User: The target is the DUF1127 domain-containing protein from Shimia litoralis, possibly just one domain of it: MTSVNTATAKSEIDRLAAALTTMVDRYKKNRAVRRTLRELDALGNRELADLGLNRSSLNRVAYQAVYK

The starting antibody Fv, numbered sequentially along each chain, is: VH: QVQLLESGGKLVKPGGSLRLSCAASGFTFSDYAMIWIRQAPGKGLEWISYIDPSGSDIIYADSLMGRFTISRDNAKNSLYLQMNSLRTEDTAVYYCARVLKRRLSGRPPTLIILHWGQGTLVTVSS VL: DIVMTQSPLSLPVTPGEPASISCRSSQSLLDSDGDSDIEWYLQKPGQSPQLLIYLTSILYSGVPDRFSGSGSGTDFTLKISRVEAEDAGVYYCMQSLEYPPTFGGGTKVEIK

Backbone model:
Amino acid sequence: MTSVNTATAKSEIDRLAAALTTMVDRYKKNRAVRRTLRELDALGNRELADLGLNRSSLNRVAYQAVYK
Amino acid sequence: QVQLLESGGKLVKPGGSLRLSCAASGFTFSDYAMIWIRQAPGKGLEWISYIDPSGSDIIYADSLMGRFTISRDNAKNSLYLQMNSLRTEDTAVYYCARVLKRRLSGRPPTLIILHWGQGTLVTVSS
Amino acid sequence: DIVMTQSPLSLPVTPGEPASISCRSSQSLLDSDGDSDIEWYLQKPGQSPQLLIYLTSILYSGVPDRFSGSGSGTDFTLKISRVEAEDAGVYYCMQSLEYPPTFGGGTKVEIK
């Protein structure tokens, strides 16, 4: 009986830990997307063209670079 | 199509001088900063020098101790490296490269190397 | 000068298998804006280097999507999800946040 209660509590703790890990991972990735977008926006139009980019697609490019 | 072609590499004796050239085509040369990079045989890459589009802002690696001079001629679409007082340690393949310089944002110039030339071999040996 | 240390120095890979290359800087590459960025170059046998990845994670035009880059601060990684024969060569990371720009020592990827 004690071992059953202990196993249930451990399983719940494992699920909470996994959820927290996922939230931290998403936070880190979303922060990386914002940084990447800031760097791309700082480039001039000639620089973007040299990289094969246009300013209208920078959000997509930054997101894909991180979440790919 | 962007092309960069280095020339002038050859065998020279220690203490000698040599001038390298880089012919550029397929882009507006006068709009771009340029750099020289070298690679000793079997070794990694070493940045040597930078020159801005106008030729007014020039930076050298400290390791060169004033022995090399970068220049450009925008009318001829050409980049140059004058190398003096050559040493055996200067033996390398020398690349010119077209760089993207990030917009000023309060940081030192940062460089993305868009295109590299094919390289020219300089051998310094007695 | 900022030293960029790559590992492994040599990476033999069976075609179709993943590859991972590490690049570590001797000091944090975070600038005053909190940005941390490097570039990756590939030098195929007998060729000059070519740009693969810029701003840590963005693939240069024409680079296949089996390549990816990540990292920040001092630790950066390039991954190839499924190595192909054309991926053989020496991979270099580079920082240009501080002068002088410096390269890693290279990682030679060989196809077995």
């Amino acid at each position: 009986m004690t071992s059953v209660n202990t196993a249930t509590a451990k399983s719940e703790i494992d699920r909470l830990a996994a959820a927290l890990t996922t939230m931290v991972d998403r936070y880190k990735k979303n922060r990386a997307v914002r940084r990447t977008l800031r760097e791309l926006d700082a480039l001039g139009n000639r620089e973007l063209a040299d990289l094969g980019l246009n300013r209208s697609s920078l959000n997509r490019v930054a997101y894909q670079a991180v979440y790919k | 199509q962007v092309q960069l072609l280095e020339s002038g590499g050859k065998l020279v004796k220690p203490g000698g001088s040599l001038r390298l050239s880089c012919a550029a085509s397929g882009f507006t040369f006068s709009d771009y900063a340029m750099i020289w990079i070298r690679q000793a045989p079997g070794k990694g890459l070493e940045w040597i020098s930078y020159i801005d589009p106008s030729g007014s802002d020039i930076i050298y690696a400290d390791s060169l101790m004033g022995r090399f001079t970068i220049s450009r001629d925008n009318a001829k679409n050409s980049l140059y490296l004058q190398m003096n007082s050559l040493r055996t340690e200067d033996t390398a393949v020398y690349y010119c490269a077209r760089v993207l310089k990030r917009r000023l944002s309060g940081r030192p110039p940062t460089l993305i190397i868009l295109h590299w030339g094919q390289g020219t071999l300089v051998t310094v040996s007695s | 000068d900022i030293v960029m240390t790559q590992s492994p120095l040599s990476l033999p890979v069976t075609p179709g298998e993943p590859a991972s290359i590490s690049c570590r800087s001797s000091q944090s590459l975070l600038d005053s804006d909190g940005d941390s960025d490097i570039e990756w170059y590939l030098q195929k046998p007998g060729q000059s280097p070519q740009l693969l990845i810029y701003l840590t994670s963005i693939l240069y035009s024409g680079v296949p999507d089996r390549f990816s880059g990540s990292g920040s601060g001092t630790d950066f990684t390039l991954k190839i999800s499924r190595v192909e024969a054309e991926d053989a060569g020496v991979y270099y990371c580079m920082q240009s946040l501080e002068y002088p720009p410096t390269f890693g020592g290279g990682t030679k990827v060989e196809i077995k």

Model: Every structure and effect described here is computed by prediction rather than measured.

User: My colleague thinks a variant with light D to W at position 33 and I to T at position 58 binds more poorly than the starting template. Is that true?

Model: Yes, predicted binding is far poorer. In the template, light D33 in CDR-L1 grazes the target's R38, while light I58 in CDR-L2 rests against its T36, L40 and V61. The variant has no reliable pose. Polar threonine may suit that greasy patch badly, but the edits are not tested separately.

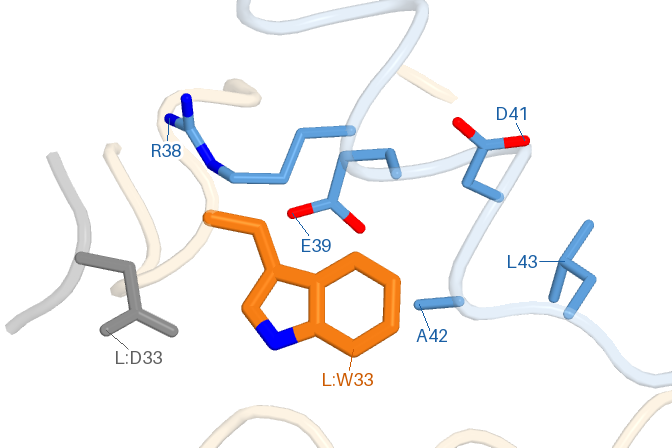
Light D to W at position 33, overlaid on the template's pose near target R38 and E39, with the old side chain gray, the new one orange and target residues blue. Each close-up shows one of several predicted models, with close polar atoms joined by dashes; a bond that most other predictions lack is treated as absent in the text.

User: Would binding be better or worse after heavy L to A at position 100, heavy R to D at position 107 and light D to Q at position 35?

Model: Much worse, the prediction says, with no dependable pose. In CDR-H3, alanine shortens heavy L100, which covers target E47 and L51; heavy R107 has no lasting contact. In CDR-L1, glutamine removes the charge pairing light D35 with target R38. Either loss could contribute.

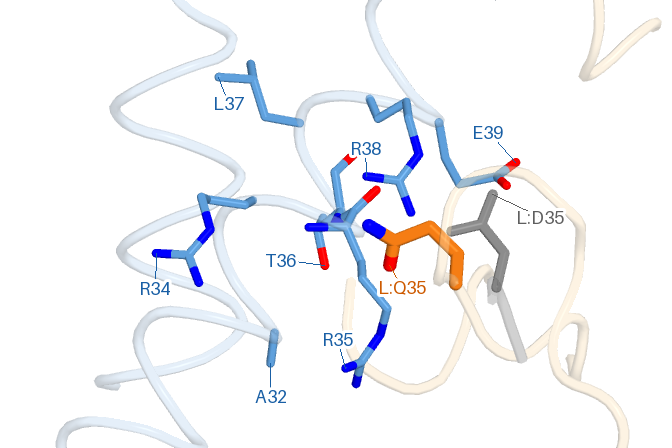
Light D to Q at position 35, overlaid on the template's pose near target R35, R38 and E39.

User: I wonder how heavy L to E at position 100 alone affects recognition.

Model: Predicted recognition suffers badly, and the pose becomes uncertain. Glutamate would put a negative charge beside the target's acidic E47 and hydrophobic L51, which probably explains why leucine fits better.

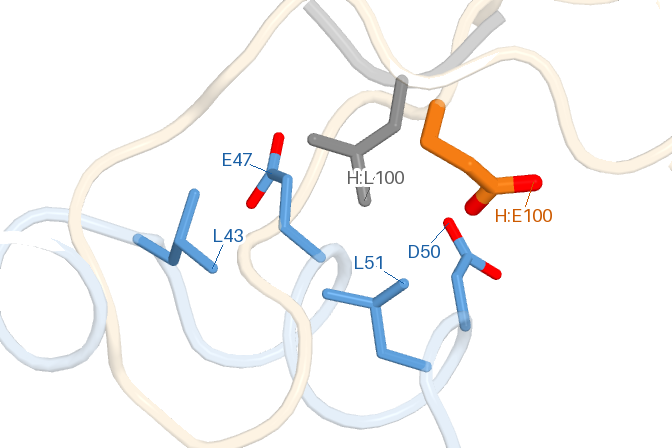
Heavy L to E at position 100, overlaid on the template's pose near target E47 and L51.

User: Statement: light D to Y at position 35 with S to D at position 61 would impair recognition. True?

Model: Not true; predicted recognition improves, and this becomes the template. Light Y35 gives up the salt bridge to target R38 but lies against R35 and E39, without aspartate's repulsion of E39. In CDR-L2, light D61 meets target G52, whereas serine only brushed L51. Heavy D31 also gains a salt bridge to target R46. Neither edit can take sole credit.

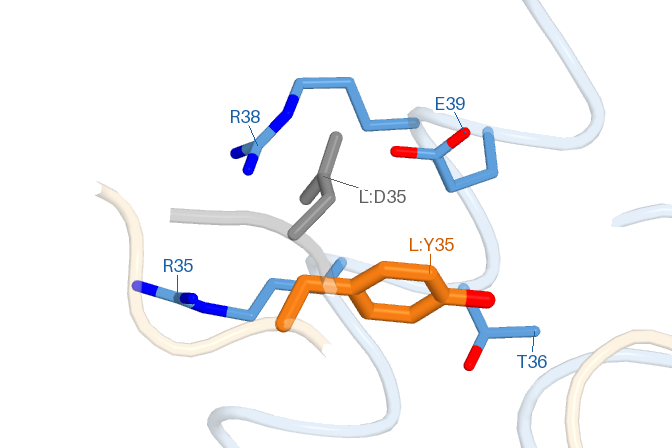
Light D to Y at position 35, near target R35, R38 and E39.

User: Is my colleague right that light I to M at position 58 weakens binding?

Model: No, it is predicted to bind more strongly, and becomes the template. Isoleucine here touches target T36 and L40; methionine also reaches L53 and V61. Its longer, flexible chain plausibly fills this hydrophobic patch better. Heavy R103 gains a salt bridge to target E39, though heavy R102 leaves target L43.

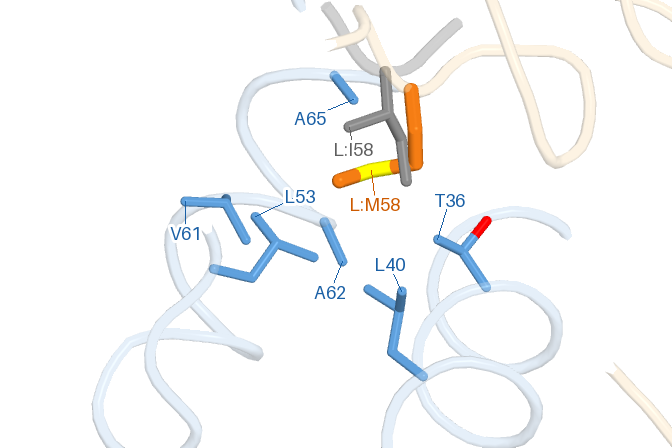
Light I to M at position 58, among target T36, L40, L53 and V61.

User: Better or worse after heavy D to E at position 31, light Y to E at position 35 and light L to E at position 55?

Model: Far worse, by prediction. Heavy E31 in CDR-H1 forms a salt bridge with target R46, and light E35 shifts toward target R31 and A32. In CDR-L2, however, light E55 loses leucine's contact with target L40 and brings like charge beside E39, which loses its bridge to heavy R103. That repulsion is a plausible but unisolated cause.

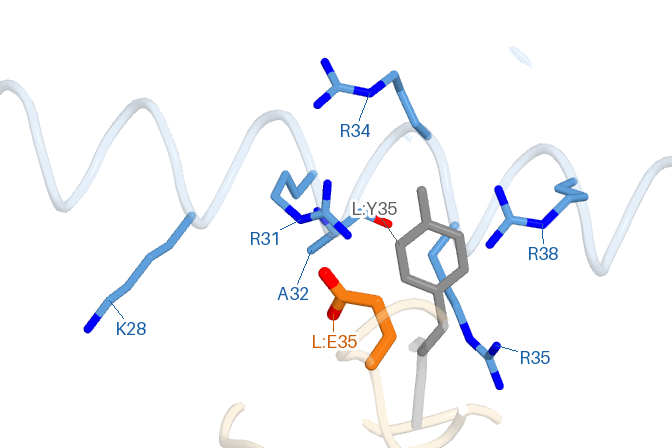
Light Y to E at position 35, near target R31, A32 and R35.

User: How does light Y to D at position 35, on its own, affect recognition?

Model: Predicted recognition looks essentially the same, so the template keeps tyrosine. The ring lies along target R35 and R38; aspartate still touches R35 and forms a salt bridge with R38. These arginines seem to accept either, so tyrosine may not explain the earlier gain.

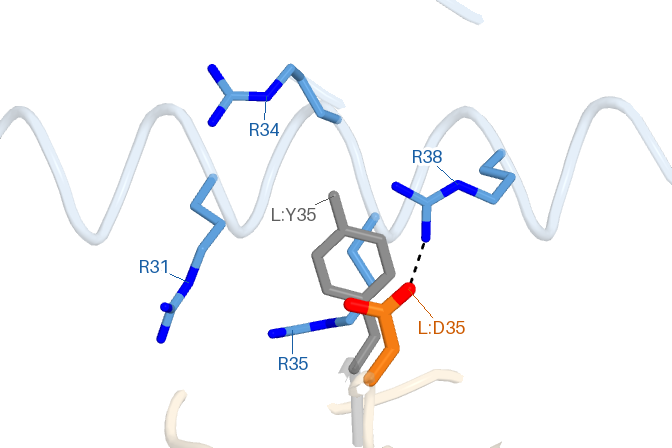
Light Y to D at position 35, beside target R35 and R38.

User: Statement: light L to Q at position 59 would impair recognition. True?

Model: Not true; predicted recognition stays steady, and the template is unchanged. Both side chains at this CDR-L2 position merely skim target K68, so polarity probably matters little here.

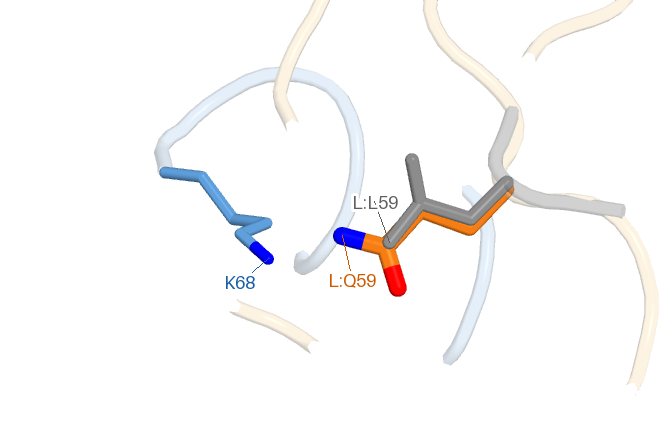
Light L to Q at position 59, near target K68.

User: My colleague expects poorer binding from heavy R to Q at position 102, heavy L to F at position 114 and light S to G at position 57. Do you agree?

Model: Yes, modelled binding is weaker. In CDR-H3, heavy Q102 trades a salt bridge to target E39 for a hydrogen bond and contact with L43, while heavy F114 touches target D50 as leucine does. In CDR-L2, light G57 nearly loses serine's contact with target A65. Heavy R107 picks up a bridge to E39, so lost charge pairing is an incomplete explanation.

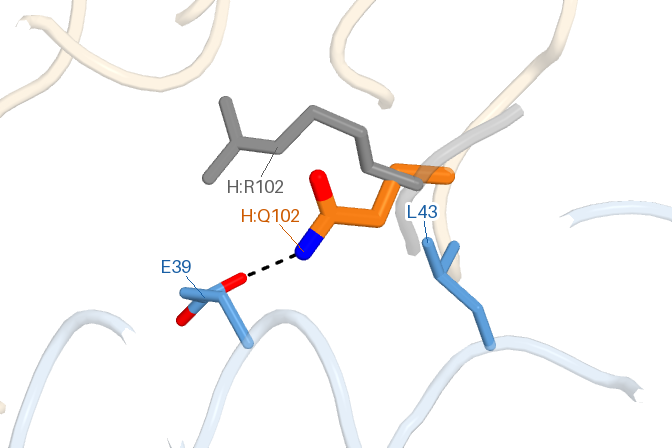
Heavy R to Q at position 102, beside target E39 and L43.

User: Would binding be better or worse after heavy Y to D at position 32, light L to R at position 55 and light Y to R at position 60?

Model: Much worse in the prediction, which finds no trustworthy pose. Heavy Y32 in CDR-H1 normally lies against target R46 and hydrogen-bonds to D50, which aspartate could repel. Light L55 and Y60 in CDR-L2 cover target L40 and L51, respectively, both unlikely partners for arginine.

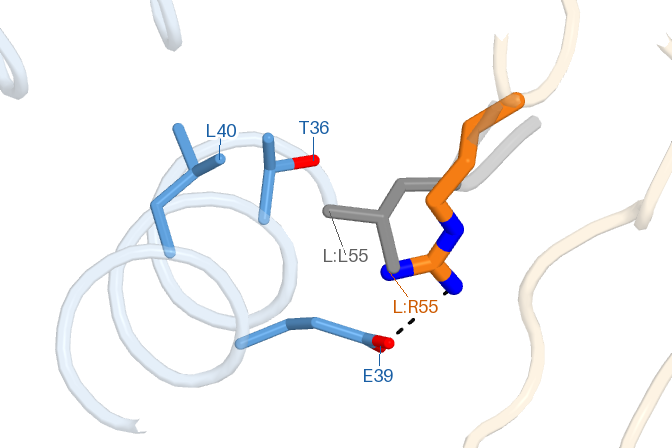
Light L to R at position 55, near target T36, E39 and L40.

User: I wonder what light D to M at position 33 and D to F at position 37 do to recognition.

Model: Predicted recognition suffers greatly, and the pose shifts. Light M33 only grazes target R38, where aspartate makes a salt bridge. Light F37, also in CDR-L1, loses a faint contact with target E39, and heavy R103 lets go of E39 too. This loop may need some acidity opposite the target's arginines.

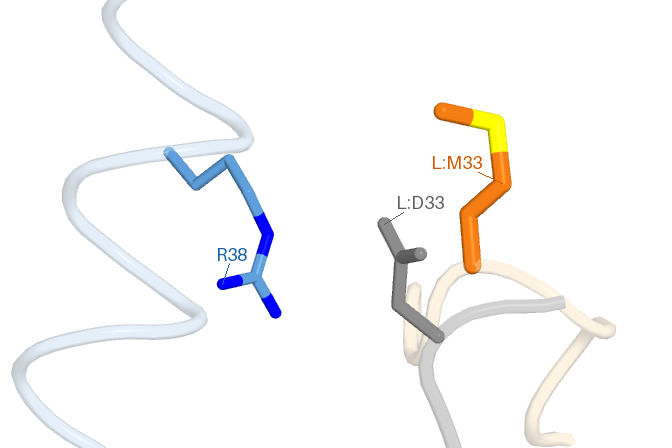
Light D to M at position 33, near target R38.

User: Statement: heavy L to F at position 100 with light Y to F at position 60 would impair recognition. True?

Model: True, predicted recognition is severely impaired, leaving no credible pose. Both original residues press on target L51. The replacements remain hydrophobic, so a ring may crowd heavy position 100, or the hydroxyl of light Y60 may matter; the contacts cannot decide.

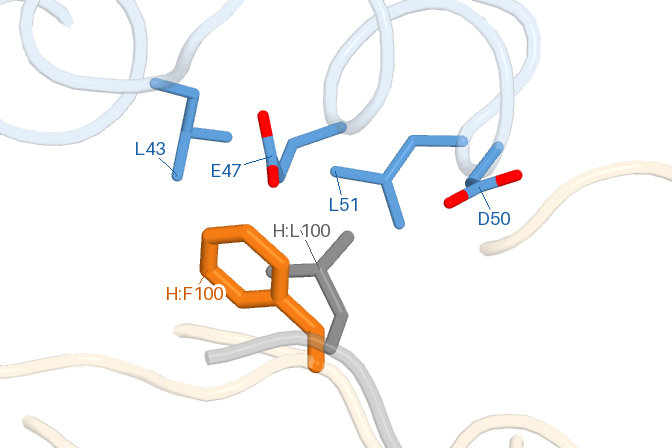
Heavy L to F at position 100, overlaid on the template's pose near target E47 and L51.

User: Does a variant with light I to S at position 38, S to W at position 57 and Y to G at position 99 bind more poorly, as my colleague thinks?

Model: No, predicted binding is stronger, and this becomes the template. Light W57 spreads across target A32, A65 and V66, where serine reaches only A65. Light D33 also gains a backbone hydrogen bond with target R35. Light positions 38 in CDR-L1 and 99 in CDR-L3 make no stable target contact before or after. Tryptophan's broad hydrophobic face is the likeliest contributor, though indirect effects remain possible.

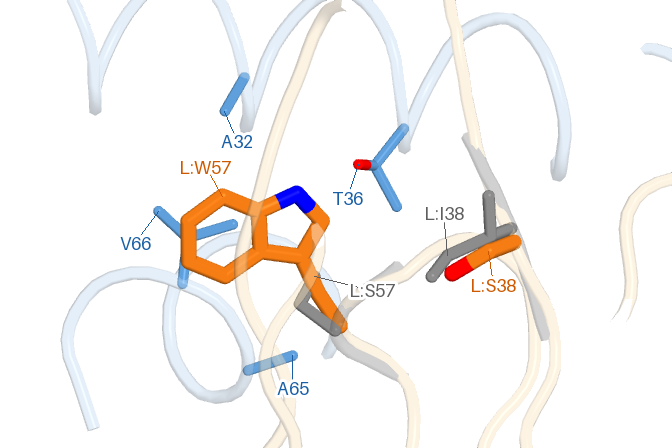
Light S to W at position 57 and I to S at position 38, with target A32, T36, A65 and V66.

User: Better or worse after heavy Y to L at position 32, heavy K to R at position 101 and light D to N at position 61?

Model: Worse, according to the prediction. Heavy L32 loses tyrosine's contact with target R46 and hydrogen bond to D50. Heavy position 101 in CDR-H3 stays peripheral, and light N61 still meets target G52. The missing tyrosine seems the likeliest cause, although heavy R103 also loses target E39.

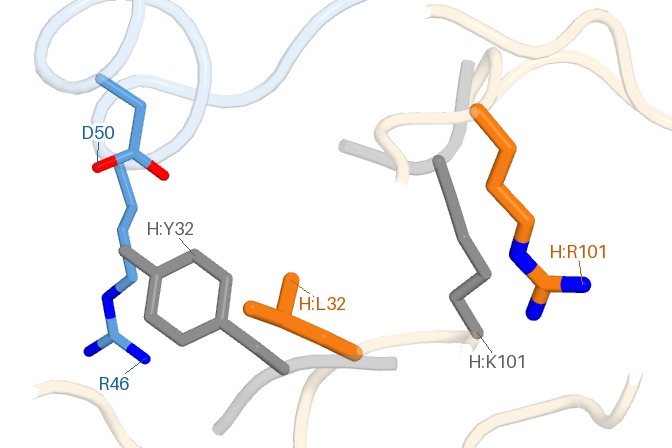
Heavy Y to L at position 32 and K to R at position 101, with target R46 and D50.

User: How do heavy K to L at position 101, light Y to D at position 35 and light W to S at position 57 affect recognition?

Model: Predicted recognition falls sharply, with no convincing pose. Heavy K101 only skims target L43 and E47, and aspartate was tolerated at light position 35 earlier. That points to losing light W57's cover of target A32, A65 and V66, but earlier templates hold a pose with serine, so the combination probably matters.

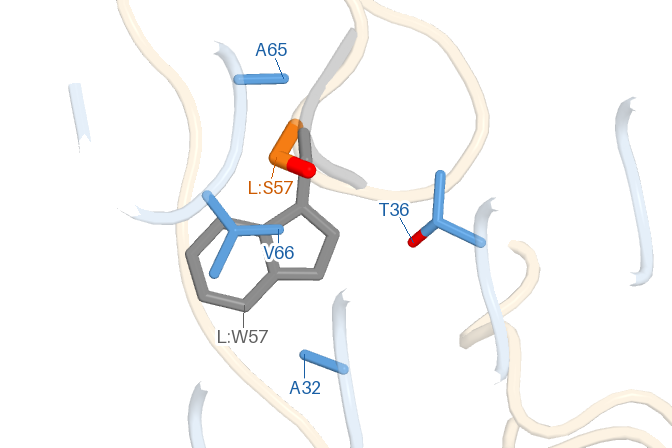
Light W to S at position 57, overlaid on the template's pose near target A32, A65 and V66.

User: Statement: heavy Y to L at position 32, heavy L to S at position 100 and light Y to A at position 35 would impair recognition. True?

Model: True, the predicted loss is large and the pose unresolved. The edits remove side chains that meet target R46 and D50, E47 and L51, and R35 and E39, respectively. Their smaller replacements probably leave too much uncovered.

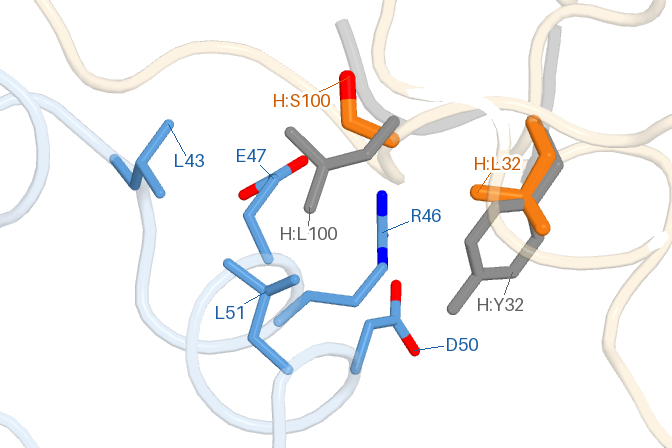
Heavy L to S at position 100 and Y to L at position 32, overlaid on the template's pose near target R46, E47, D50 and L51.

User: My colleague says light Y to D at position 35 with M to I at position 58 weakens binding. Is that so?

Model: No, predicted binding is comparable, and the template stays. Light D35 trades tyrosine's packing on target E39 for salt bridges with R31 and R35. Light I58 touches target T36, L40 and V61 just as methionine does, so methionine's earlier advantage may depend on its surroundings.

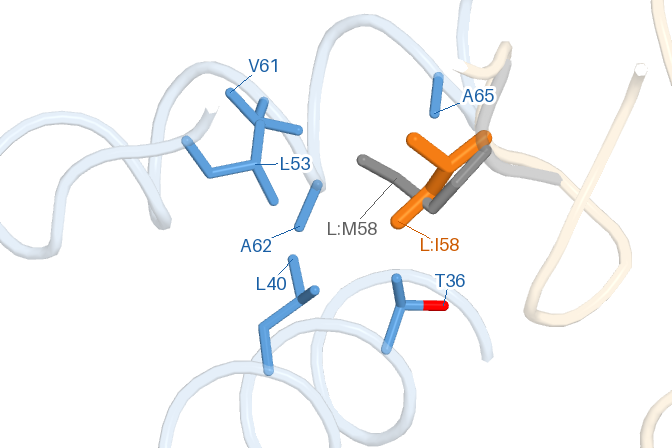
Light M to I at position 58, near target T36, L40 and V61.

User: Which design is best overall, and what does this target want?

Model: The best carries light Y35, S38, W57, M58, D61 and G99, with the heavy chain unchanged. It is predicted to bind far better than the start, with a confidently modelled interface: VH: QVQLLESGGKLVKPGGSLRLSCAASGFTFSDYAMIWIRQAPGKGLEWISYIDPSGSDIIYADSLMGRFTISRDNAKNSLYLQMNSLRTEDTAVYYCARVLKRRLSGRPPTLIILHWGQGTLVTVSS VL: DIVMTQSPLSLPVTPGEPASISCRSSQSLLDSDGYSDSEWYLQKPGQSPQLLIYLTWMLYDGVPDRFSGSGSGTDFTLKISRVEAEDAGVYYCMQSLEGPPTFGGGTKVEIK

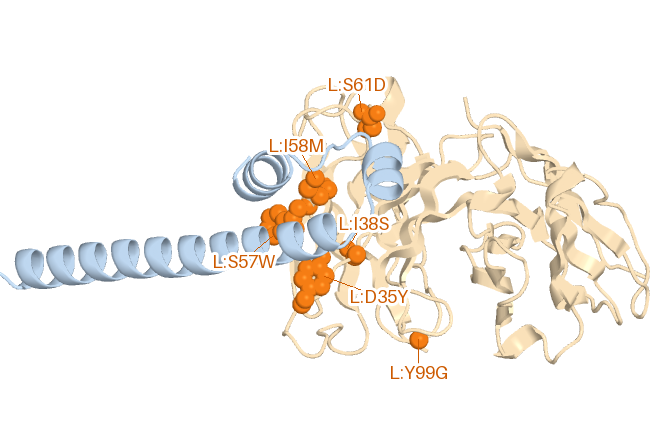
The final complex, with the target pale blue, the binder pale orange and side chains differing from the start as orange spheres.

The predictions favor hydrophobic cover from CDR-L2: light L55 on target L40, M58 or isoleucine on T36, L40 and V61, and the large W57 on A32, A65 and V66. Target L51 is covered by light Y54, light Y60 and heavy L100; every variant replacing that leucine fares far worse.

Around these patches, they favor complementary polar groups: heavy Y32 and R98 at target D50, heavy D31 at R46, heavy R102 and R103 at E39, and light D33 at R38. Light position 35 accepts tyrosine or aspartate, and light 59 tolerates glutamine.

They disfavor acid at heavy position 100 and, less certainly because those edits come in groups, charge at light 55 or 60, loss of heavy Y32, and hydrophobic replacements for the aspartates at light 33 and 37.